Tuning an antibody Fv against a Streptomyces anti-sigma factor antagonist

The target is an anti-sigma factor antagonist from Streptomyces: MSEREPNLDVDVEIRDARTAVLSVAGELDMDTAGRLADHLAEQLGEGRHHLVLDLSALGFMDSSGLNVLIRSVHRAREAGGDLYLAAPNPAVRRILEITGVTTTLPPHDHLAQALAAAGGGR

The starting Fv, numbered sequentially along each chain, is: VH: QVQLVQSGGEVKKPGASVKVSCKASGYTSTSYFLSWVRQAPGQGLEWMGWINSKYDGTNYEQKFQGRVTMTTDTSTGTAYMELRSLTSDDTAVYYCARGRQDDKGPFFNRVMDVWGQGTTVTVSS VL: DIQLTQSPDSLAVSLGERATINCKSSQSLYNYDNRNDRLAWYQQKPGQPPKLLIYWASTRASGVPDRFSGSGSGTDFTLTISSLQAEDVAVYYCQQFSIRTSTFGGGTKVDIK

Modelled complex:
């Protein structure tokens, strides 16, 4: 097996029966976006439909990453929950703005705000 | 060769702020996480937060959110941690720490292989 | 939030004997993508900053003597000093290093009996 030095790292922290926080570090691109998609799908399949995505350690995102976010918010909302974005850096925030994704997925400046939204969205 | 050198110790009054510097040398990486960790006298290690030097991302431990600001100056290789509204409970040695220069992935950046020498902050009336 | 509980708080071990320190996490630290546990061990001597001993639960950092070994997975981890030497008198800390946060255990003081 290859060395496990991917350009994307993902952590999942279970907050309660319906809510998980997923933190990402590195870059979301064609080579890595599928890994995030798999983690989000797993949480949804285990019943955690309120998914908080902490972007504070994410350096870069392209259209592959954006597609994962859009598909995942639709899946979360179909399950009765939502996807909440937290703390994108200026470059990632700009990408979200330019592509219009902020209309569907307005990011929160801080994780605490996203967590509050997730608790209120039950 | 790889070093983190911190600013000198400080004595502060309650209600003041302190800004500790941490200068890196011997590094060639443009992307790293720098953590700040403190240790009160006779106590264990307490993580305060990290800053990513390339993307200016930060994450602070909840008890410090609102009181701490971590910044970097990439032109000088210096990081700063400012803690505001000091109380006697903030008396501690403050360390900066980061991952190894040869880390190849984002996850190695959070292992604290290199530590500064520590900065003693004393808060007394 | 991930909590780490170390045991014992302190121990005294005769020179040349085995010292064992335990660390328990409130949540699994196993990362399936990397097939590793996000657990590190540090040694701290009085008046000095901590020194990294072990990361990924069982990988020795460069320059760390072979008598230091880490084991365990998931939520239960152990640091073992196979033959305690005088220079090993220190406080030892476990650390979880997730992306979002990091947590240290409360520490274990190791002394010579």
């Amino acid at each position: 097996m290859s060395e496990r030095e991917p350009n994307l790292d993902v952590d999942v922290e279970i907050r309660d029966a319906r809510t998980a926080v997923l933190s990402v570090a590195g870059e979301l691109d064609m080579d890595t976006a599928g890994r995030l998609a798999d983690h989000l799908a797993e949480q949804l399949g285990e019943g955690r439909h309120h998914l908080v995505l902490d972007l504070s350690a994410l350096g870069f995102m392209d259209s592959s990453g954006l597609n994962v976010l859009i598909r995942s918010v639709h899946r979360a909302r179909e399950a009765g929950g939502d996807l909440y974005l937290a703390a994108p850096n200026p470059a990632v925030r700009r990408i979200l703005e330019i592509t219009g994704v902020t209309t569907t997925l307005p990011p929160h400046d801080h994780l605490a705000q996203a967590l509050a939204a997730a608790g209120g969205g039950r | 060769q790889v070093q983190l050198v911190q600013s000198g110790g400080e004595v502060k009054k309650p209600g003041a702020s302190v800004k500790v510097s941490c200068k890196a040398s011997g590094y060639t990486s443009t992307s790293y996480f720098l953590s700040w960790v403190r240790q009160a006298p006779g106590q264990g290690l307490e993580w305060m937060g990290w800053i990513n030097s390339k993307y200016d991302g930060t994450n602070y431990e909840q008890k410090f959110q609102g009181r701490v600001t971590m910044t970097t100056d990439t032109s000088t290789g210096t990081a700063y941690m400012e803690l505001r509204s000091l109380t006697s409970d903030d008396t501690a040695v403050y360390y900066c720490a980061r991952g190894r220069q040869d880390d190849k992935g984002p996850f190695f950046n959070r292992v604290m292989d290199v530590w500064g020498q520590g900065t003693t902050v004393t808060v007394s009336s | 939030d991930i909590q780490l509980t170390q045991s014992p708080d302190s121990l005294a071990v005769s020179l040349g004997e085995r010292a064992t320190i335990n660390c328990k996490s409130s949540q699994s630290l196993y990362n399936y993508d990397n097939r590793n546990d996000r657990l590190a061990w540090y040694q701290q001597k009085p008046g000095q900053p901590p020194k990294l001993l072990i990361y990924w639960a069982s990988t020795r950092a460069s320059g760390v003597p072979d008598r230091f070994s880490g084991s365990g997975s998931g939520t239960d981890f152990t640091l073992t000093i196979s033959s305690l030497q005088a220079e090993d008198v220190a406080v030892y800390y476990c650390q979880q290093f997730s992306i979002r946060t990091s947590t240290f255990g409360g520490g274990t003081k190791v002394d010579i009996k």

All structures and binding effects here come from calculation rather than experiment.

Q: VH G57, in CDR-H2, only grazes target S56. What does VH G57→N do?

A: Predicted affinity increases, and this becomes the running best. The asparagine hydrogen-bonds to the backbone of target S56 and L58. The pose shifts, trading some packing for new contacts with target D9 and D11. An amide probably helps by pairing with exposed loop backbone, which glycine has no side chain to reach.

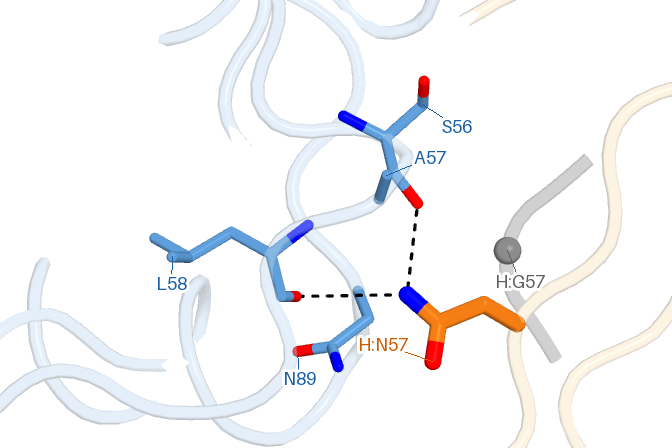
VH G57→N beside target S56, A57, L58 and N89, with the old side chain gray, the new one orange and target residues blue. In every panel, a dashed line is a polar contact in that particular model; the discussion ignores those that don't recur across predictions.

Q: Nearby, VH N59 also brushes target S56. How does VH N59→D fare?

A: It is predicted to be severely damaging. The aspartate lies near target D54, the pose shifts, and the hydrogen bonds from VH Y55 to target E27 and VH N57 to target L58 disappear. Repulsion between the acids is the likely cause.

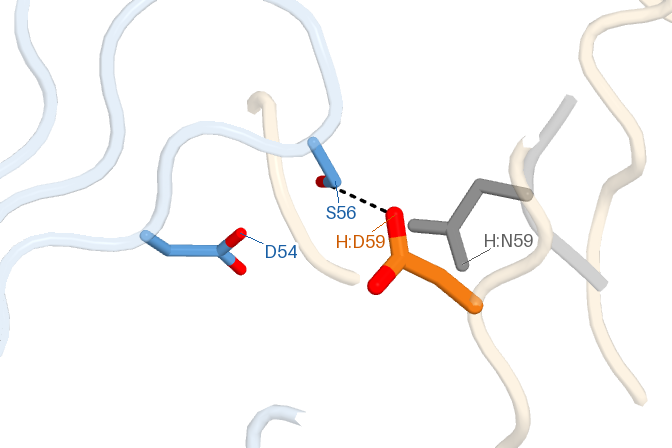
VH N59→D with target D54 and S56.

Q: VL D33, in CDR-L1, rests against target helix residue R35 and hydrogen-bonds to H39. VL I99, in CDR-L3, lies across target D9 to D11 and S23 to A25, with a backbone hydrogen bond to D11. What follows from VL D33→Y/I99→K?

A: The pair comes out far behind in the prediction, with no reliable placement of the antibody. Lysine may be a poor substitute for a compact hydrophobic group against these strands, even with acids nearby, but the substitutions cannot be judged separately.

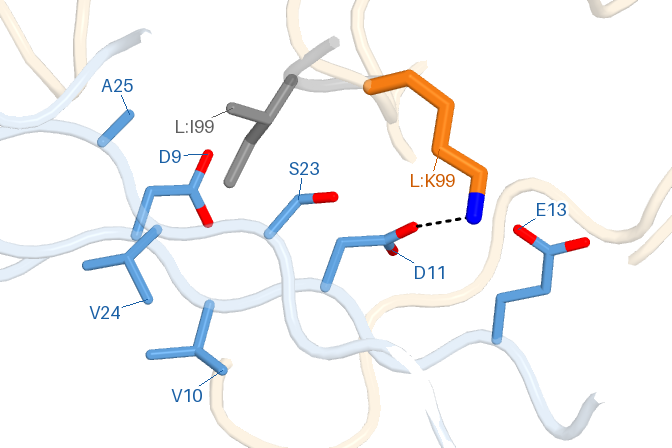
VL I99→K with target D9, V10, D11, E13 and S23 to A25.

Q: VH Y55, in CDR-H2, hydrogen-bonds to target E27 and leans on E27 and G59. VL R100, in CDR-L3, forms a salt bridge with target D54 and touches L111. What about VH Y55→N/VL R100→I?

A: This design is much less likely to bind, by the model, and its docking is uncertain. Losing the ring, the positive charge or both could be responsible.

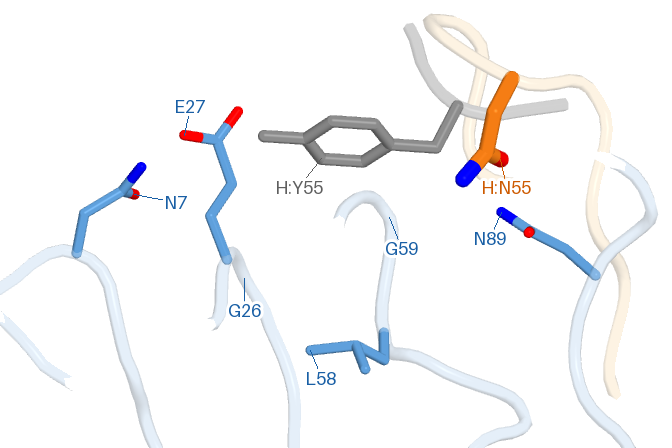
VH Y55→N laid onto the earlier design's pose, with target N7, G26, E27, L58, G59 and N89.

Q: VL N34, in CDR-L1, makes only faint contact with target D9. What happens with VL N34→R?

A: The substitution is computed to be favorable and joins the running best. Arginine forms a salt bridge with target D9, while VL D33 gains packing against target H39. A long, positive side chain plausibly suits this acidic strand.

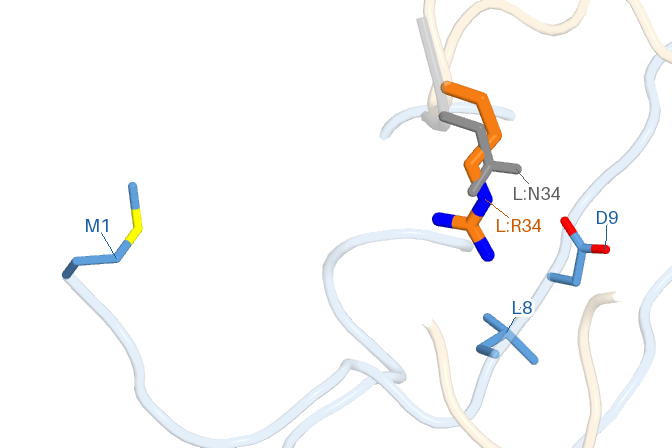
VL N34→R with target M1, L8 and D9.

Q: VL R100 now pairs with target E13 and D54 and lies against L111. How does VL R100→Y compare?

A: Predicted affinity decreases sharply, and no dependable pose emerges. Tyrosine could in principle cover a leucine, but it cannot form salt bridges, which suggests that charge matters here.

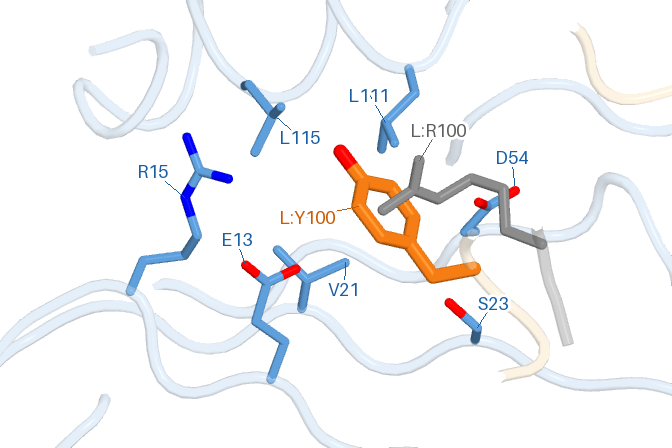
VL R100→Y with target E13, R15, V21, S23, D54, L111 and L115.

Q: VH Y55 bonds to target E27 and covers G59, while VH F108, in CDR-H3, lies along target N7, L8 and D9. What comes of VH Y55→F/F108→H?

A: The step is computed to be unfavorable. Phenylalanine still covers target G59 but lacks the hydroxyl to bond with E27, and histidine only skims target P6, L8 and D9. Either loss could account for the result.

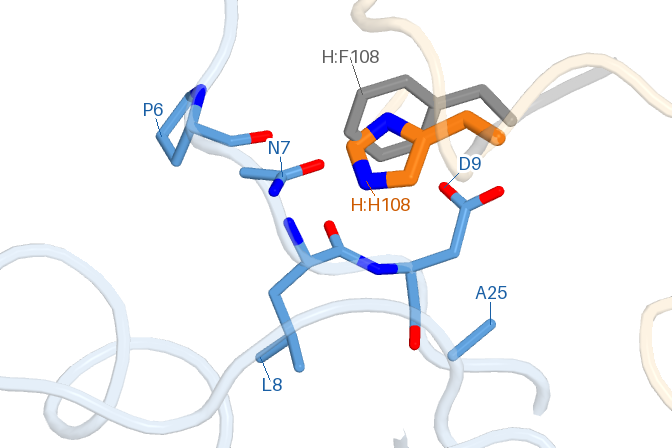
VH F108→H with target P6 to D9 and A25.

Q: In CDR-H3, VH G105 scarcely reaches target E5, and VH N109 has no consistent target contact. What does VH G105→S/N109→L bring?

A: It comes out ahead in the prediction, so both substitutions enter the running best. Neither new side chain gains a contact. Elsewhere, VH N57 adds a hydrogen bond to target N89, and VH F107 replaces VH F108 against target D9. The loop's shape may have changed, but the contacts offer no direct explanation and neither substitution can take the credit alone.

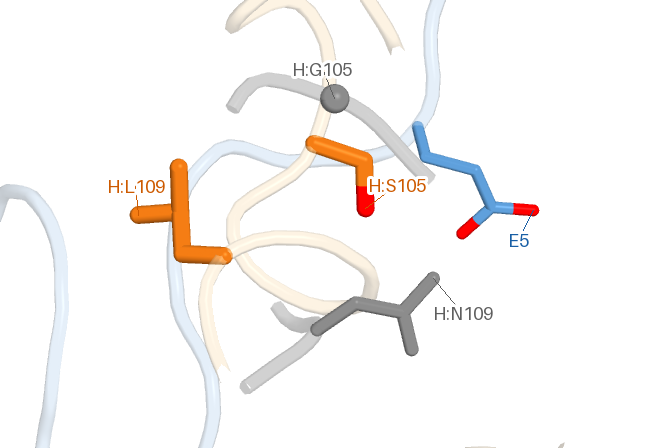
VH G105→S/N109→L with target E5.

Q: VH Y55 retains its contacts with target E27 and G59 and has a backbone hydrogen bond to N89. What is the effect of VH Y55→Q?

A: Binding becomes far less likely, by the model. Glutamine keeps the target G59 and N89 contacts but loses E27, and VH N57 lets go of target L58. A rigid ring with a hydroxyl at its tip seems to be what fits, consistent with the earlier paired substitutions here.

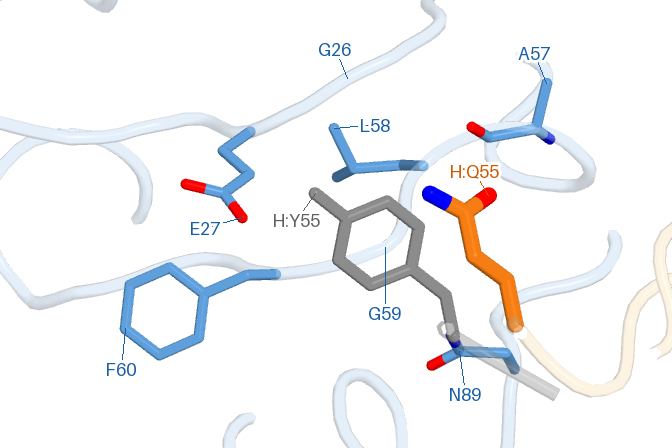
VH Y55→Q with target G26, E27, A57 to F60 and N89.

Q: VL Q27, in CDR-L1, sits at the fringe of target E13. Where does VL Q27→I lead?

A: It is predicted to be tolerated, with no clear gain, and the running best stands. Isoleucine settles against target E13, but a hydrophobic contact with an exposed acid is probably worth little.

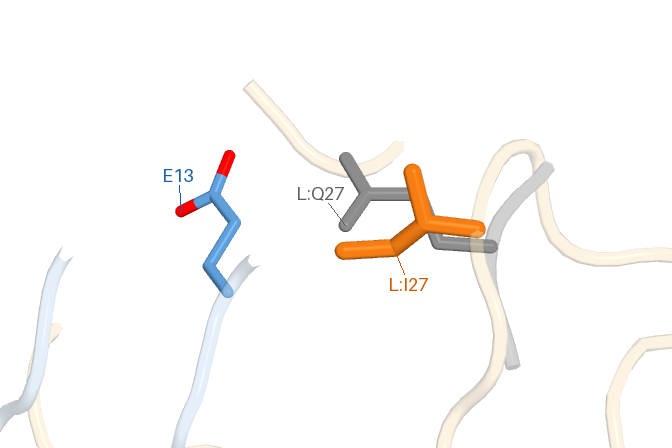
VL Q27→I with target E13.

Q: VH N57 hydrogen-bonds to target N89 and the backbone of S56 and L58. What does VH N57→W do?

A: Predicted affinity decreases steeply. Tryptophan loses all those bonds and merely brushes target A57, while VH F107 leaves target D9. Bulk apparently cannot replace well-placed polar groups at this loop.

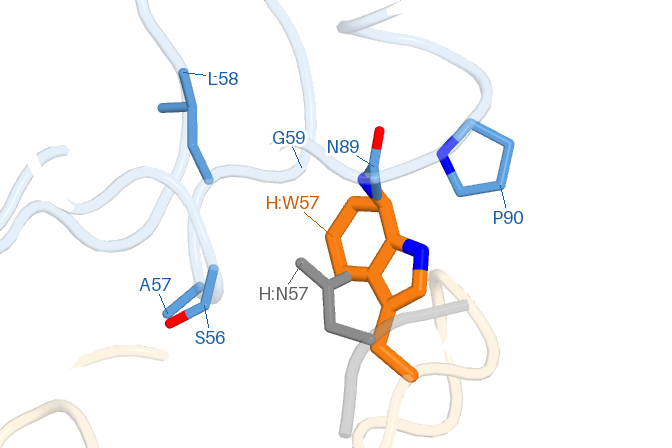
VH N57→W with target S56 to G59, N89 and P90.

Q: VH N57 has those same bonds, and VL D33 rests on target R35 and H39, with a salt bridge to the first and a hydrogen bond to the second. How does VH N57→Q/VL D33→T fare?

A: It falls behind in the prediction. Glutamine bonds to the backbone of target S56, A57 and L58 but misses N89. Threonine keeps only the hydrogen bond to target H39. Losses at either site may outweigh the added backbone bonding.

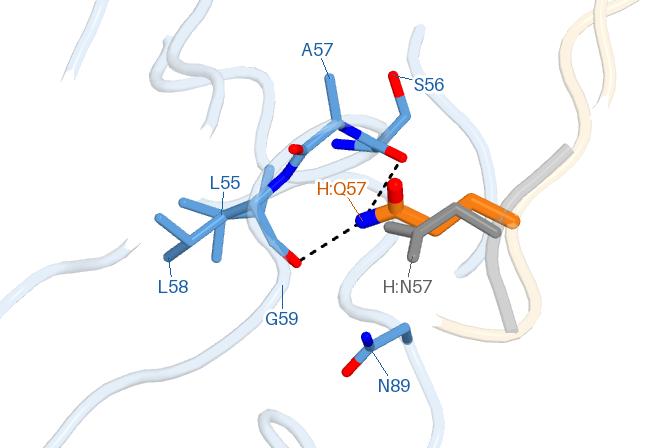
VH N57→Q with target L55 to G59 and N89.

Q: VL D33 still holds target R35 and H39 in the running best. What about VL D33→F?

A: Predicted affinity is essentially unchanged, and the substitution is not kept. The ring spreads over target L8, D9, V10, R35 and H39, but the aspartate's polar bonds go, as do those from VH N57 to target L58 and N89. Broader packing appears to offset these losses. Tolerance of a ring here also casts suspicion on VL I99→K in the earlier pair, though tyrosine is not phenylalanine.

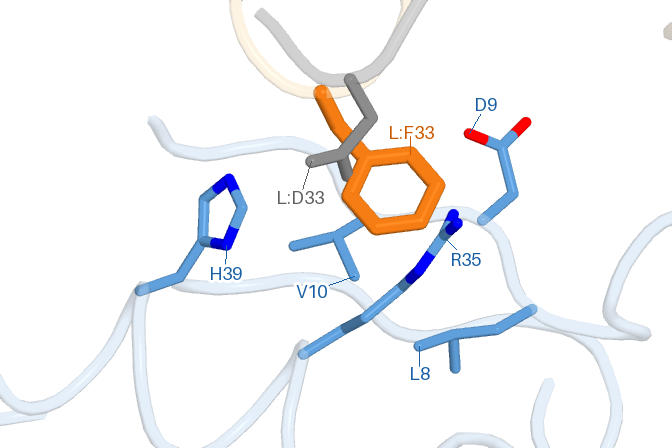
VL D33→F with target L8 to V10, R35 and H39.

Q: In the current model, the only steady contact of VL R100 is with target L111. What follows from VL R100→N?

A: The change is predicted to be damaging. Asparagine hydrogen-bonds to target S23, D54 and S56, but leaves L111, and VL D33 loses its salt bridge to target R35. As with tyrosine, removing the charge near target acids may be costly, even though the arginine's salt bridges vary between models.

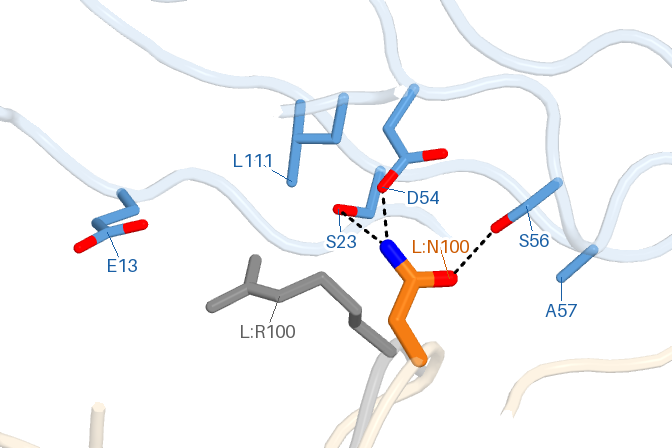
VL R100→N with target E13, S23, D54, S56, A57 and L111.

Q: VH F107, in CDR-H3, lies against target D9. What happens with VH F107→D?

A: It is computed to be unfavorable. Aspartate forms a salt bridge with target R4, and VH F108 takes over at target D9, but VH N57 loses target N89 and VL D33 loses packing against target R35. An ion pair with a probably flexible terminus seems a poor exchange.

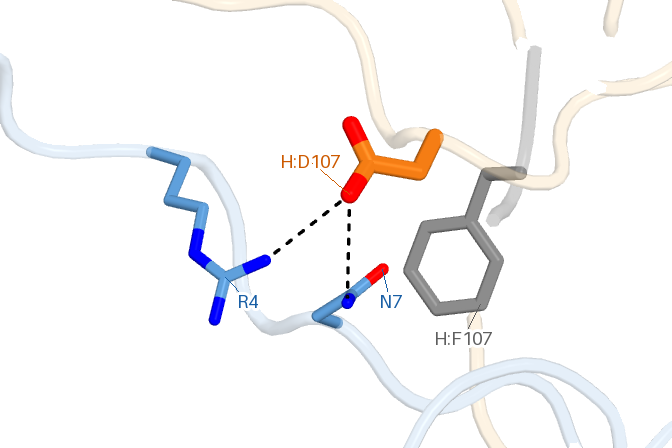
VH F107→D with target R4 and N7, the old binder laid onto the new pose.

The best design overall carries VH G57→N/G105→S/N109→L and VL N34→R. It comes out far ahead of the start in the prediction, with a confidently modelled interface.

Its sequence is: VH: QVQLVQSGGEVKKPGASVKVSCKASGYTSTSYFLSWVRQAPGQGLEWMGWINSKYDNTNYEQKFQGRVTMTTDTSTGTAYMELRSLTSDDTAVYYCARGRQDDKSPFFLRVMDVWGQGTTVTVSS VL: DIQLTQSPDSLAVSLGERATINCKSSQSLYNYDRRNDRLAWYQQKPGQPPKLLIYWASTRASGVPDRFSGSGSGTDFTLTISSLQAEDVAVYYCQQFSIRTSTFGGGTKVDIK

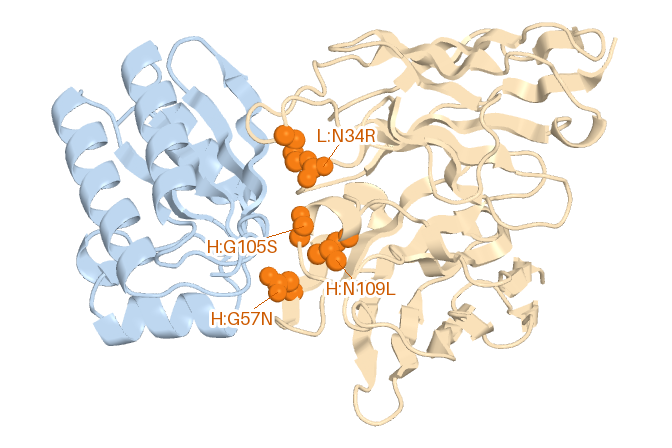
The final complex, with the target pale blue, the binder pale orange and side chains that differ from the start as orange spheres.

What, then, does this target want? At its loops around E27, S56 to G59 and N89, the predictions favor tyrosine at VH 55 and asparagine at VH 57, supplying a ring and well-placed hydrogen bonds. Along its strands, they favor keeping isoleucine at VL 99 and phenylalanine at VH 107, with VL N31 and R38 providing polar partners for target D9 to D11, although those last positions are untested.

Near the target's acids, the predictions favor arginine at VL 100 and VL 34, though the latter's salt bridge is not a steady feature of the final model. Facing target R35 and H39, VL 33 accepts aspartate or phenylalanine. Serine at VH 105 and leucine at VH 109 are favored as a pair, perhaps indirectly.

The predictions argue against acids at VH 59 or VH 107, a bulky ring at VH 57, and losing the tyrosine at VH 55 or the charge at VL 100. A new contact is not enough by itself, since it can come at the expense of others across the interface.